A small protein surface that mixes charged and nonpolar groups asks a binder to satisfy both within a very short distance. The site studied here, on a putative cation-transporting ATPase from Bdellovibrio (the sequence may represent a single domain), presented a loop bearing histidine and cysteine, the start of a helix, a valine, and flanking glutamates and lysines. The binder was an antibody Fv. Every structure and outcome described below was computed, and none was measured.

Target sequence: MKKLLAVTALLLSQTALAETITYEVEGMHCGSCAKSIKAQVCKMDGLEKCDVTVGKVIVSPKAGSTISQDQIQAAISKAGEYKIINSSKSK

Starting design: VH: EVQLVQSGAEVKKPGSSVKVSCKASGYTFTKYDIHWVRQAPGQGLEWIGEIITLRGYTKYNQKFKDRATLTVDKSTSTAYMELSSLRSEDTAVYYCARLVGISGGGILDVWGQGTLVTVSS VL: DIQMTQSPSSVSASVGDRVTITCKASQSVDDFLAWYQQKPGKSPKLLIYKFVGPQSGVPSRFSDSGSGTDFTLTISSLQPEDFATYFCQQTYGFPYTFGGGTKVEIK

The predicted pose of the binder on its target:
């Protein structure tokens, strides 16, 4: 059945789309710096995973959501003078 | 080898200024921030401030905010600390140090040899 | 500012002794605490920091423990090269602050 194959392909593509993005953040040198950035970034809608450690913001979008680097930077900037200087994808 | 080499000892009068240099070698200067720390004779360590070497952005201990100025010269891989309105209690060894560890927290892994600044009449 | 209270200010010890140095923070610094060693006339040297992976060149006789407000540095069997002043530093918040130091002296 042609319809059944299409449904199967959609289900497989959903499981393959989740990515973890790690942003390196200049200026985030202290524990309280990381805490402040975490409070701003991890309250954003559309995140499946969100973790912030000194120097790094690690996020995964929810299925069907997109989160741009500019949106992450905007959230980070609410905590202070911090700048994304690099990004990488992994799983 | 990663090194931070500081300018020589200075004797200053109260009310004057001092500018200490810190020349980096053995690594990419703009990838690591420079911090300044002082140690008065027989005393502990006191953090003065930091400079992000890539952007020249600074953060100061509030105690020093109105008197300390941190700068860099990227072309010579050299950081500078200027302290104005010197008083006798500013007599100390002044250190520059490199901040390392984007992951796992900020630590001062490479230190300059120190610069003794003596403030006396 | 986060105050770091280090004790003792000095300790007199012999080679082979176990030495314990404590740091207390005026508020929680989580795990953001580093230990430095400073020999007379020299700059401080990073000794232990939890978030820097295995430190090459730091002898296994040095260990740290604690979290939050109470931290210890232990030298399990003191060696001649360990006679120095030791400082803790919190890296949780600005301004960074240091303990007052512990001078480890030969008895």
């Amino acid at each position: 059945m042609k319809k059944l194959l299409a449904v199967t392909a959609l289900l497989l593509s959903q499981t393959a789309l989740a990515e973890t993005i790690t942003y390196e953040v200049e200026g985030m040198h202290c524990g309280s710096c990381a805490k402040s950035i975490k409070a701003q970034v991890c309250k954003m809608d559309g995140l499946e995973k969100c973790d912030v450690t000194v120097g790094k913001v690690i996020v995964s979008p929810k299925a069907g959501s997109t989160i741009s680097q500019d949106q992450i930077q905007a959230a980070i900037s609410k905590a202070g003078e911090y700048k994304i200087i690099n990004s990488s994808k992994s799983k | 080898e990663v090194q931070l080499v500081q300018s020589g000892a200075e004797v200053k009068k109260p009310g004057s200024s001092v500018k200490v240099s810190c020349k980096a070698s053995g690594y990419t200067f703009t990838k690591y921030d420079i911090h300044w720390v002082r140690q008065a004779p027989g005393q502990g360590l006191e953090w003065i401030g930091e400079i992000i070497t890539l952007r020249g952005y600074t953060k100061y201990n509030q105690k020093f905010k109105d008197r300390a100025t941190l700068t860099v010269d990227k072309s010579t891989s050299t950081a500078y600390m200027e302290l104005s309105s010197l008083r006798s209690e500013d007599t100390a060894v002044y250190y520059c140090a490199r901040l390392v560890g984007i992951s796992g927290g900020g630590i001062l892994d490479v230190w300059g040899q120190g610069t003794l600044v003596t403030v006396s009449s | 500012d986060i105050q770091m209270t280090q004790s003792p200010s000095s300790v007199s010890a012999s080679v082979g002794d176990r030495v314990t140095i404590t740091c207390k923070a005026s508020q929680s610094v989580d795990d953001f605490l580093a230990w430095y060693q400073q020999k007379p006339g020299k700059s401080p040297k990073l000794l232990i920091y939890k978030f820097v992976g295995p430190q090459s060149g730091v002898p296994s006789r040095f260990s740290d423990s604690g979290s939050g407000t109470d931290f210890t540095l232990t030298i399990s069997s003191l060696q001649p090269e360990d006679f120095a002043t030791y400082f803790c530093q919190q890296t949780y918040g600005f301004p960074y602050t240091f303990g007052g130091g512990t001078k480890v002296e030969i008895k």

Residues were numbered sequentially along each chain, without an antibody numbering scheme. In the starting model, heavy-chain loops surrounded target His29 and reached the strand carrying target Glu26, while the light chain covered the helix around target Gly31 and Lys35. Each mutant was built from the best design so far and compared with it, and only replacements giving a predicted gain were carried forward.

The first mutant had arginine in place of heavy-chain Glu50, a CDR-H2 residue that hydrogen-bonded to target His29. The result was a predicted loss. The complex could not be modelled with confidence, but arginine probably lacked the hydrogen-bond acceptor that the histidine required.

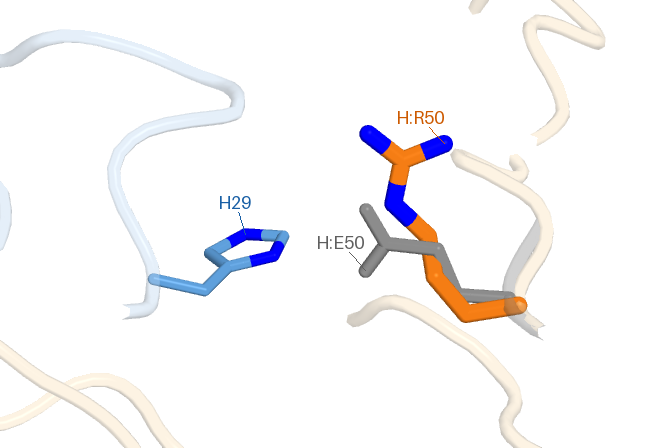
Arginine (orange) in place of heavy-chain Glu50 (gray), laid onto the earlier pose beside target His29 (blue). Throughout, dashed lines are the polar contacts of just the one model drawn; a bond that most other predictions lack is treated as absent in the text.

Asparagine was tried in place of heavy-chain Leu99, which lay against target His29 from CDR-H3. This was predicted to be neutral. Asparagine made no lasting target contact, but heavy-chain Glu50 now packed against the histidine, perhaps compensating.

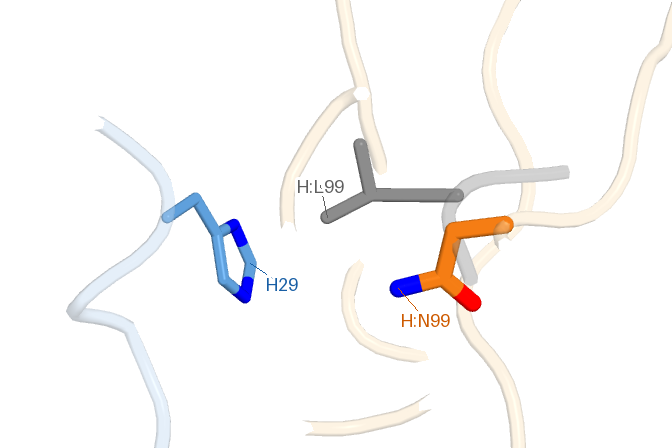
Asparagine in place of heavy-chain Leu99, with target His29.

Glutamate in place of the same histidine-contacting heavy-chain Leu99 was predicted to be deleterious. No reliable pose emerged. Since asparagine had been tolerated, the likely difficulty was an added negative charge where heavy-chain Asp33 and Glu50 already converged.

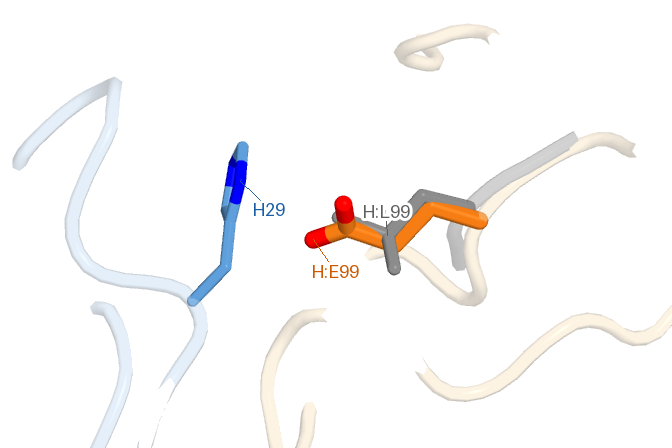
Glutamate in place of heavy-chain Leu99, overlaid on the earlier pose with target His29.

Tyrosine in place of heavy-chain Gly104, a CDR-H3 residue without a persistent target contact, left predicted binding about the same. The tyrosine only grazed target Val54, and heavy-chain Ile102 stopped packing against target Gly55. The ring apparently found room but little to grip.

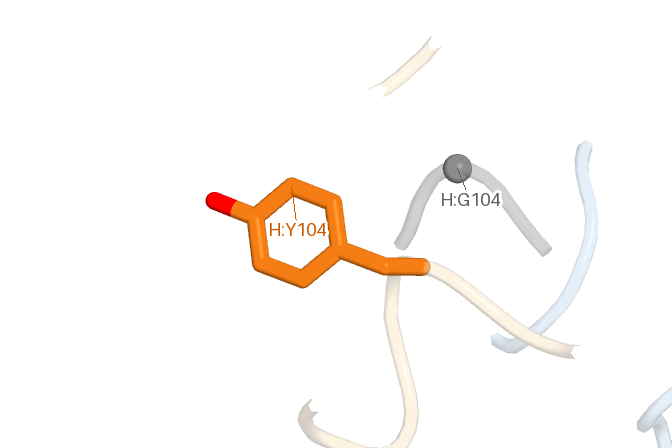
Tyrosine in place of heavy-chain Gly104, with no target residue near enough to draw.

Another mutant carried phenylalanine in place of heavy-chain Gly105, which brushed target His29 and Val54. It was predicted to be neutral. The ring packed against target Met28, His29, Cys30 and Val54, and light-chain Phe51 also reached the valine. However, light-chain Phe32 left that valine and heavy-chain Ile102 lost its packing with target Gly55, so the changes may have cancelled.

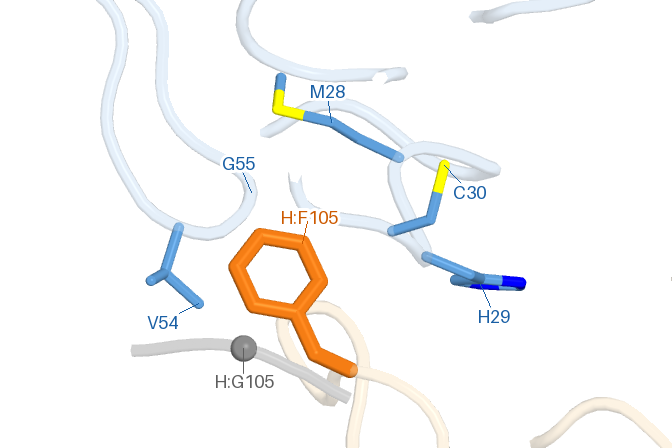
Phenylalanine in place of heavy-chain Gly105, with target Met28, His29, Cys30, Val54 and Gly55.

In CDR-H2, isoleucine was put in place of heavy-chain Arg55, which formed a salt bridge with target Glu26 and lay against both it and target Lys83. A predicted loss followed. The pose was uncertain, but removal of the charge pair offered a plausible cause.

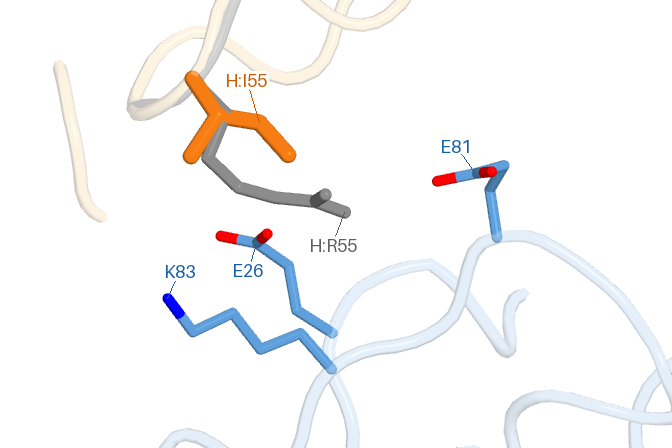
Isoleucine in place of heavy-chain Arg55, overlaid on the earlier pose with target Glu26, Glu81 and Lys83.

Serine was tried in place of heavy-chain Asp33, a CDR-H1 residue that hydrogen-bonded to and packed against target His29. It gave a predicted gain, and this mutant became the best design so far. Serine scarcely reached the histidine, which light-chain Phe94 now contacted. Heavy-chain Ile102 and light-chain Phe32 lost packing with target Gly55 and Val54, respectively, and light-chain Tyr92 lost its hydrogen bond to target Lys35. These contacts did not readily explain the gain, although removing a carboxylate near heavy-chain Glu50 may have eased the cost of burying charge.

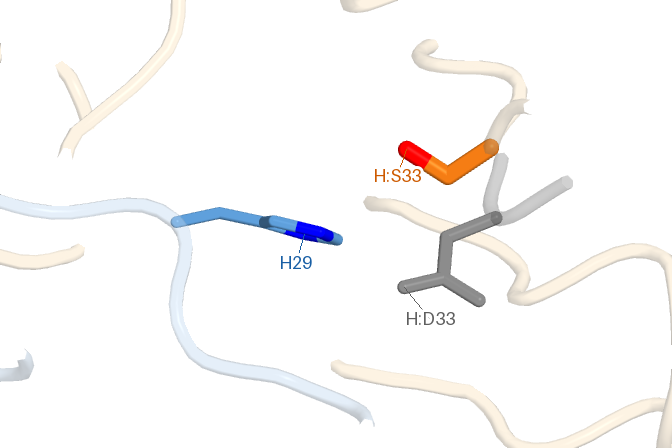
Serine in place of heavy-chain Asp33, with target His29.

Aspartate in place of heavy-chain Ile52, which rested against target Glu26 from CDR-H2, produced a large predicted loss. No dependable model was obtained. Exchanging hydrocarbon for a carboxylate beside a glutamate probably both removed packing and introduced repulsion.

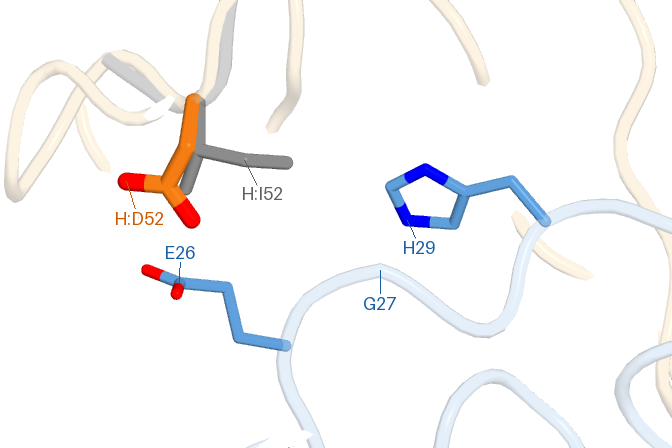
Aspartate in place of heavy-chain Ile52, overlaid on the earlier pose with target Glu26, Gly27 and His29.

In CDR-L1, valine was put in place of light-chain Phe32, whose ring covered target Gly31. The replacement was predicted to be strongly deleterious, and the binding geometry was unresolved. Glycine leaves backbone exposed for a flat ring to lie on, a surface that short, branched valine probably could not reach.

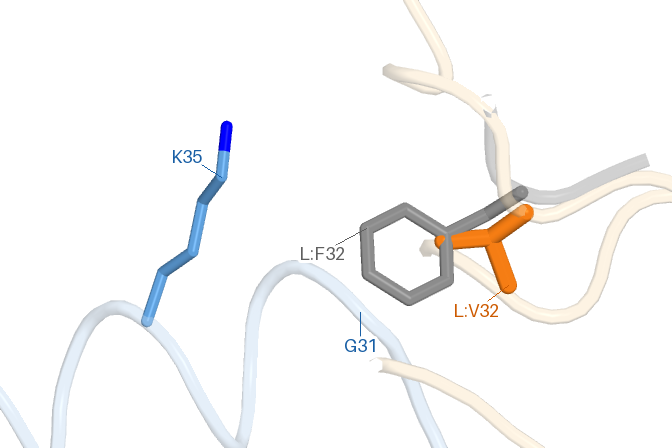
Valine in place of light-chain Phe32, overlaid on the earlier pose with target Gly31 and Lys35.

Phenylalanine was tried in place of light-chain Tyr92 in CDR-L3, which packed against target Gly31, Ser32 and Lys35 and hydrogen-bonded through its backbone to the first two. The prediction was essentially unchanged. All these contacts persisted, suggesting that the hydroxyl contributed little in this background.

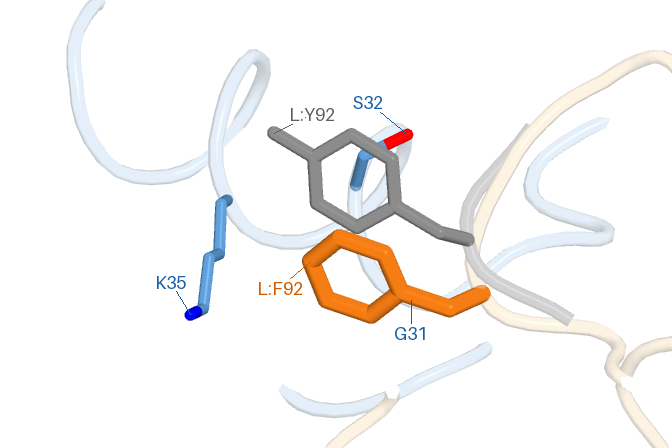
Phenylalanine in place of light-chain Tyr92, with target Gly31, Ser32 and Lys35.

Aspartate in place of heavy-chain Glu50, which by now both packed against and hydrogen-bonded to target His29, brought a large predicted loss. Its contacts could not be assigned reliably. Because aspartate kept the charge but was one methylene shorter, the position appeared to depend on reach.

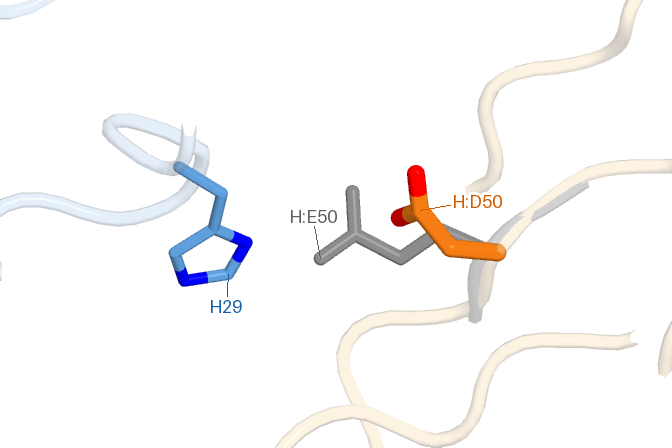
Aspartate in place of heavy-chain Glu50, overlaid on the earlier pose with target His29.

Proline was put in place of heavy-chain Gly104, which in this background lightly touched target Cys30, Gly31, Ala34, Thr53 and Val54. The predicted loss was large, and no trustworthy pose remained. Tyrosine had been accommodated earlier, so proline's constrained backbone and missing amide hydrogen were likelier causes than its size.

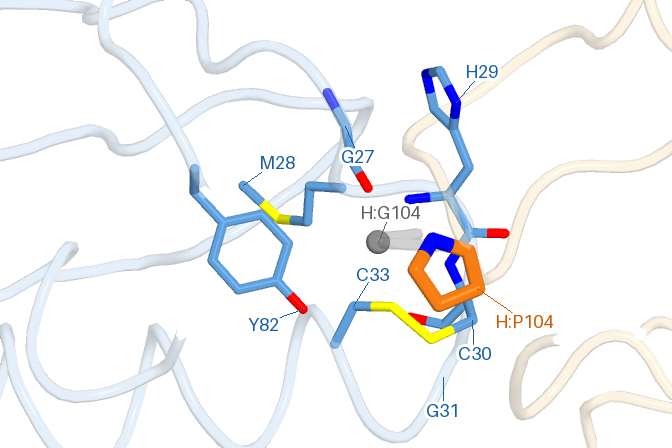
Proline in place of heavy-chain Gly104, overlaid on the earlier pose with target residues including His29, Cys30, Gly31 and Tyr82.

Tyrosine in place of heavy-chain Glu50, the hydrogen-bonding and packing partner of target His29, was predicted to be deleterious. The ring still lay against the histidine, now joined by heavy-chain Ile52, but the hydrogen bond disappeared and heavy-chain Arg55 lost its packing with target Lys83. Together with the arginine and aspartate mutants, this suggested a need for a precisely placed carboxylate.

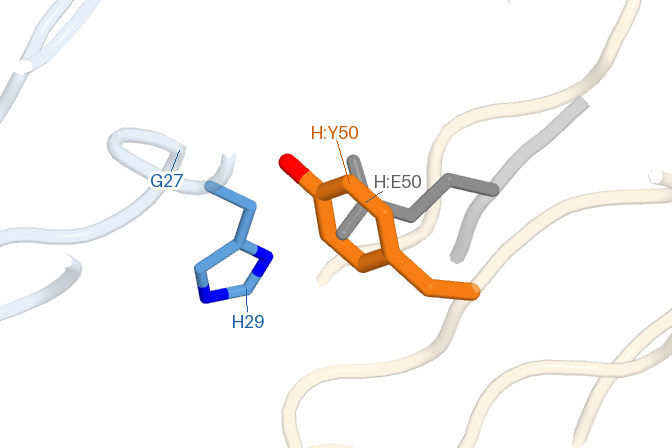
Tyrosine in place of heavy-chain Glu50, with target Gly27 and His29.

Asparagine was tried in place of heavy-chain Gly104, with its glancing contacts around target Gly31 and Val54. Neither gain nor loss was predicted. Asparagine only skimmed the valine, while light-chain Tyr92 regained its hydrogen bond to target Lys35. The position again seemed tolerant of side chains that did not lock the backbone.

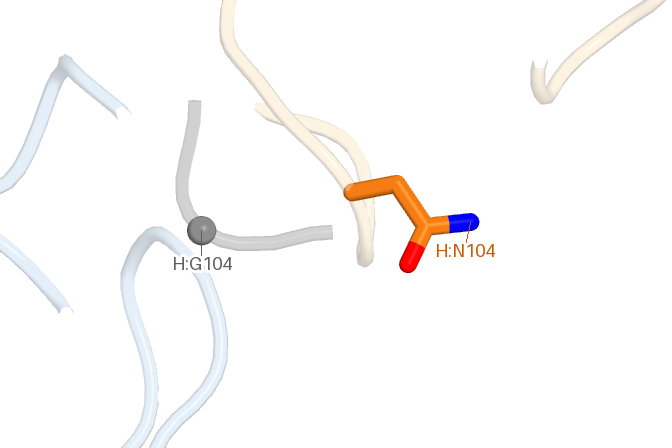
Asparagine in place of heavy-chain Gly104, with the earlier binder laid onto the new pose and no target residue near enough to draw.

Isoleucine in place of heavy-chain Gly101, a CDR-H3 residue in marginal contact with target Val54, gave a large predicted gain and was carried forward. It packed against target His29 and Val54, while light-chain Phe32 returned to the valine and light-chain Tyr92 hydrogen-bonded to target Lys35. The branched hydrocarbon probably filled a gap between two target loops and may also have steadied CDR-H3.

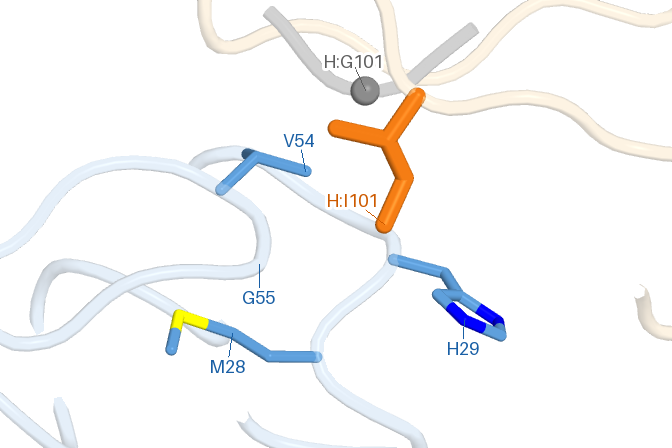
Isoleucine in place of heavy-chain Gly101, with target Met28, His29, Val54 and Gly55.

In CDR-L3, histidine was put in place of light-chain Phe94, which contacted target His29, Cys30 and Cys33. The outcome was a predicted loss. Only the contact with target Cys30 survived, and heavy-chain Glu50 no longer packed against target His29. The smaller, more polar ring presumably covered the cysteine-bearing patch less well.

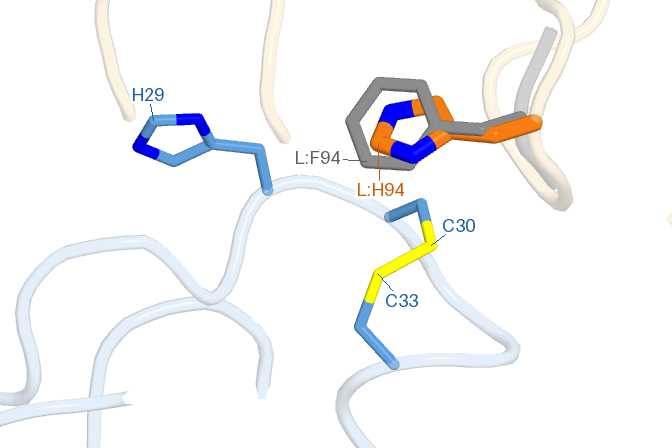
Histidine in place of light-chain Phe94, with target His29, Cys30 and Cys33.

Lysine in place of heavy-chain Arg55, which paired with target Glu26 and lay against target Lys83, was predicted to be deleterious. Lysine hardly reached the glutamate. Heavy-chain Tyr57 and Ile101 lost packing with target Glu81 and His29, respectively, and light-chain Tyr92 lost its hydrogen bond to target Lys35. Given the isoleucine result too, the position seemed to need arginine's length and broad guanidinium group as well as its charge.

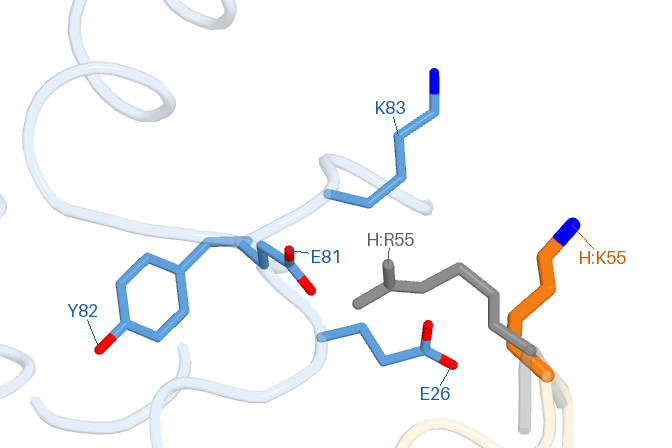
Lysine in place of heavy-chain Arg55, with target Glu26, Glu81, Tyr82 and Lys83.

Arginine was tried in place of heavy-chain Leu54, a CDR-H2 residue that only grazed target Glu26. It was predicted to be beneficial and was retained. The new arginine packed against the glutamate and formed a salt bridge with it. Heavy-chain Arg55 gave up its packing there but kept its salt bridge and gained a hydrogen bond to the backbone of target Glu81. Better charge complementarity was the likely reason.

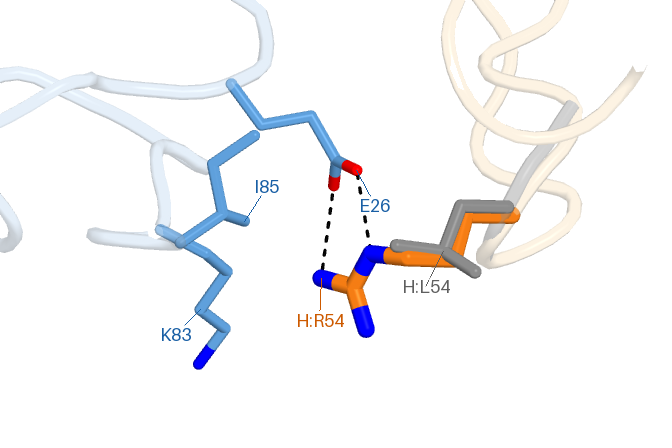
Arginine in place of heavy-chain Leu54, with target Glu26, Lys83 and Ile85.

The best design overall combined three heavy-chain replacements: serine in place of Asp33, arginine in place of Leu54 and isoleucine in place of Gly101. It showed a large predicted gain over the starting design, with a confidently modelled interface.

Final design: VH: EVQLVQSGAEVKKPGSSVKVSCKASGYTFTKYSIHWVRQAPGQGLEWIGEIITRRGYTKYNQKFKDRATLTVDKSTSTAYMELSSLRSEDTAVYYCARLVIISGGGILDVWGQGTLVTVSS VL: DIQMTQSPSSVSASVGDRVTITCKASQSVDDFLAWYQQKPGKSPKLLIYKFVGPQSGVPSRFSDSGSGTDFTLTISSLQPEDFATYFCQQTYGFPYTFGGGTKVEIK

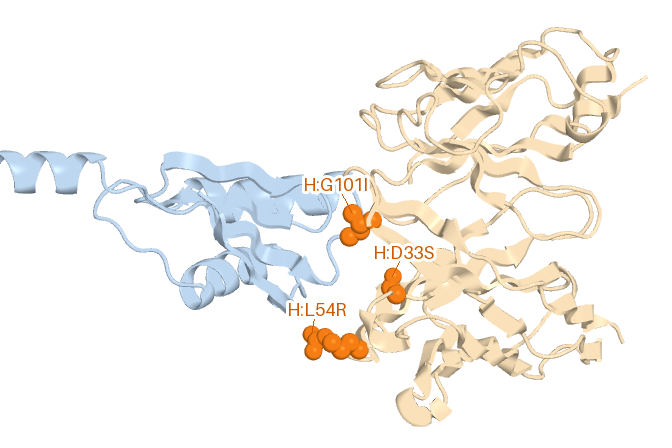
The final complex, with the target pale blue, the binder pale orange and side chains differing from the start as orange spheres.

Around target His29, the predictions favored a hydrogen-bonding glutamate at heavy-chain position 50, serine over aspartate at heavy-chain position 33, and isoleucine at heavy-chain position 101 to span the gap to target Val54. Near target Glu26 they favored arginines at heavy-chain positions 54 and 55 beside nonpolar heavy-chain Ile52. Over the target helix and cysteines they favored phenylalanines at light-chain positions 32 and 94, with either tyrosine or phenylalanine at light-chain position 92. They disfavored acidic residues at heavy-chain positions 52 and 99, proline at heavy-chain position 104, and even the conservative shortening of heavy-chain Glu50 or Arg55. Added bulk at heavy-chain positions 104 and 105 brought no predicted benefit.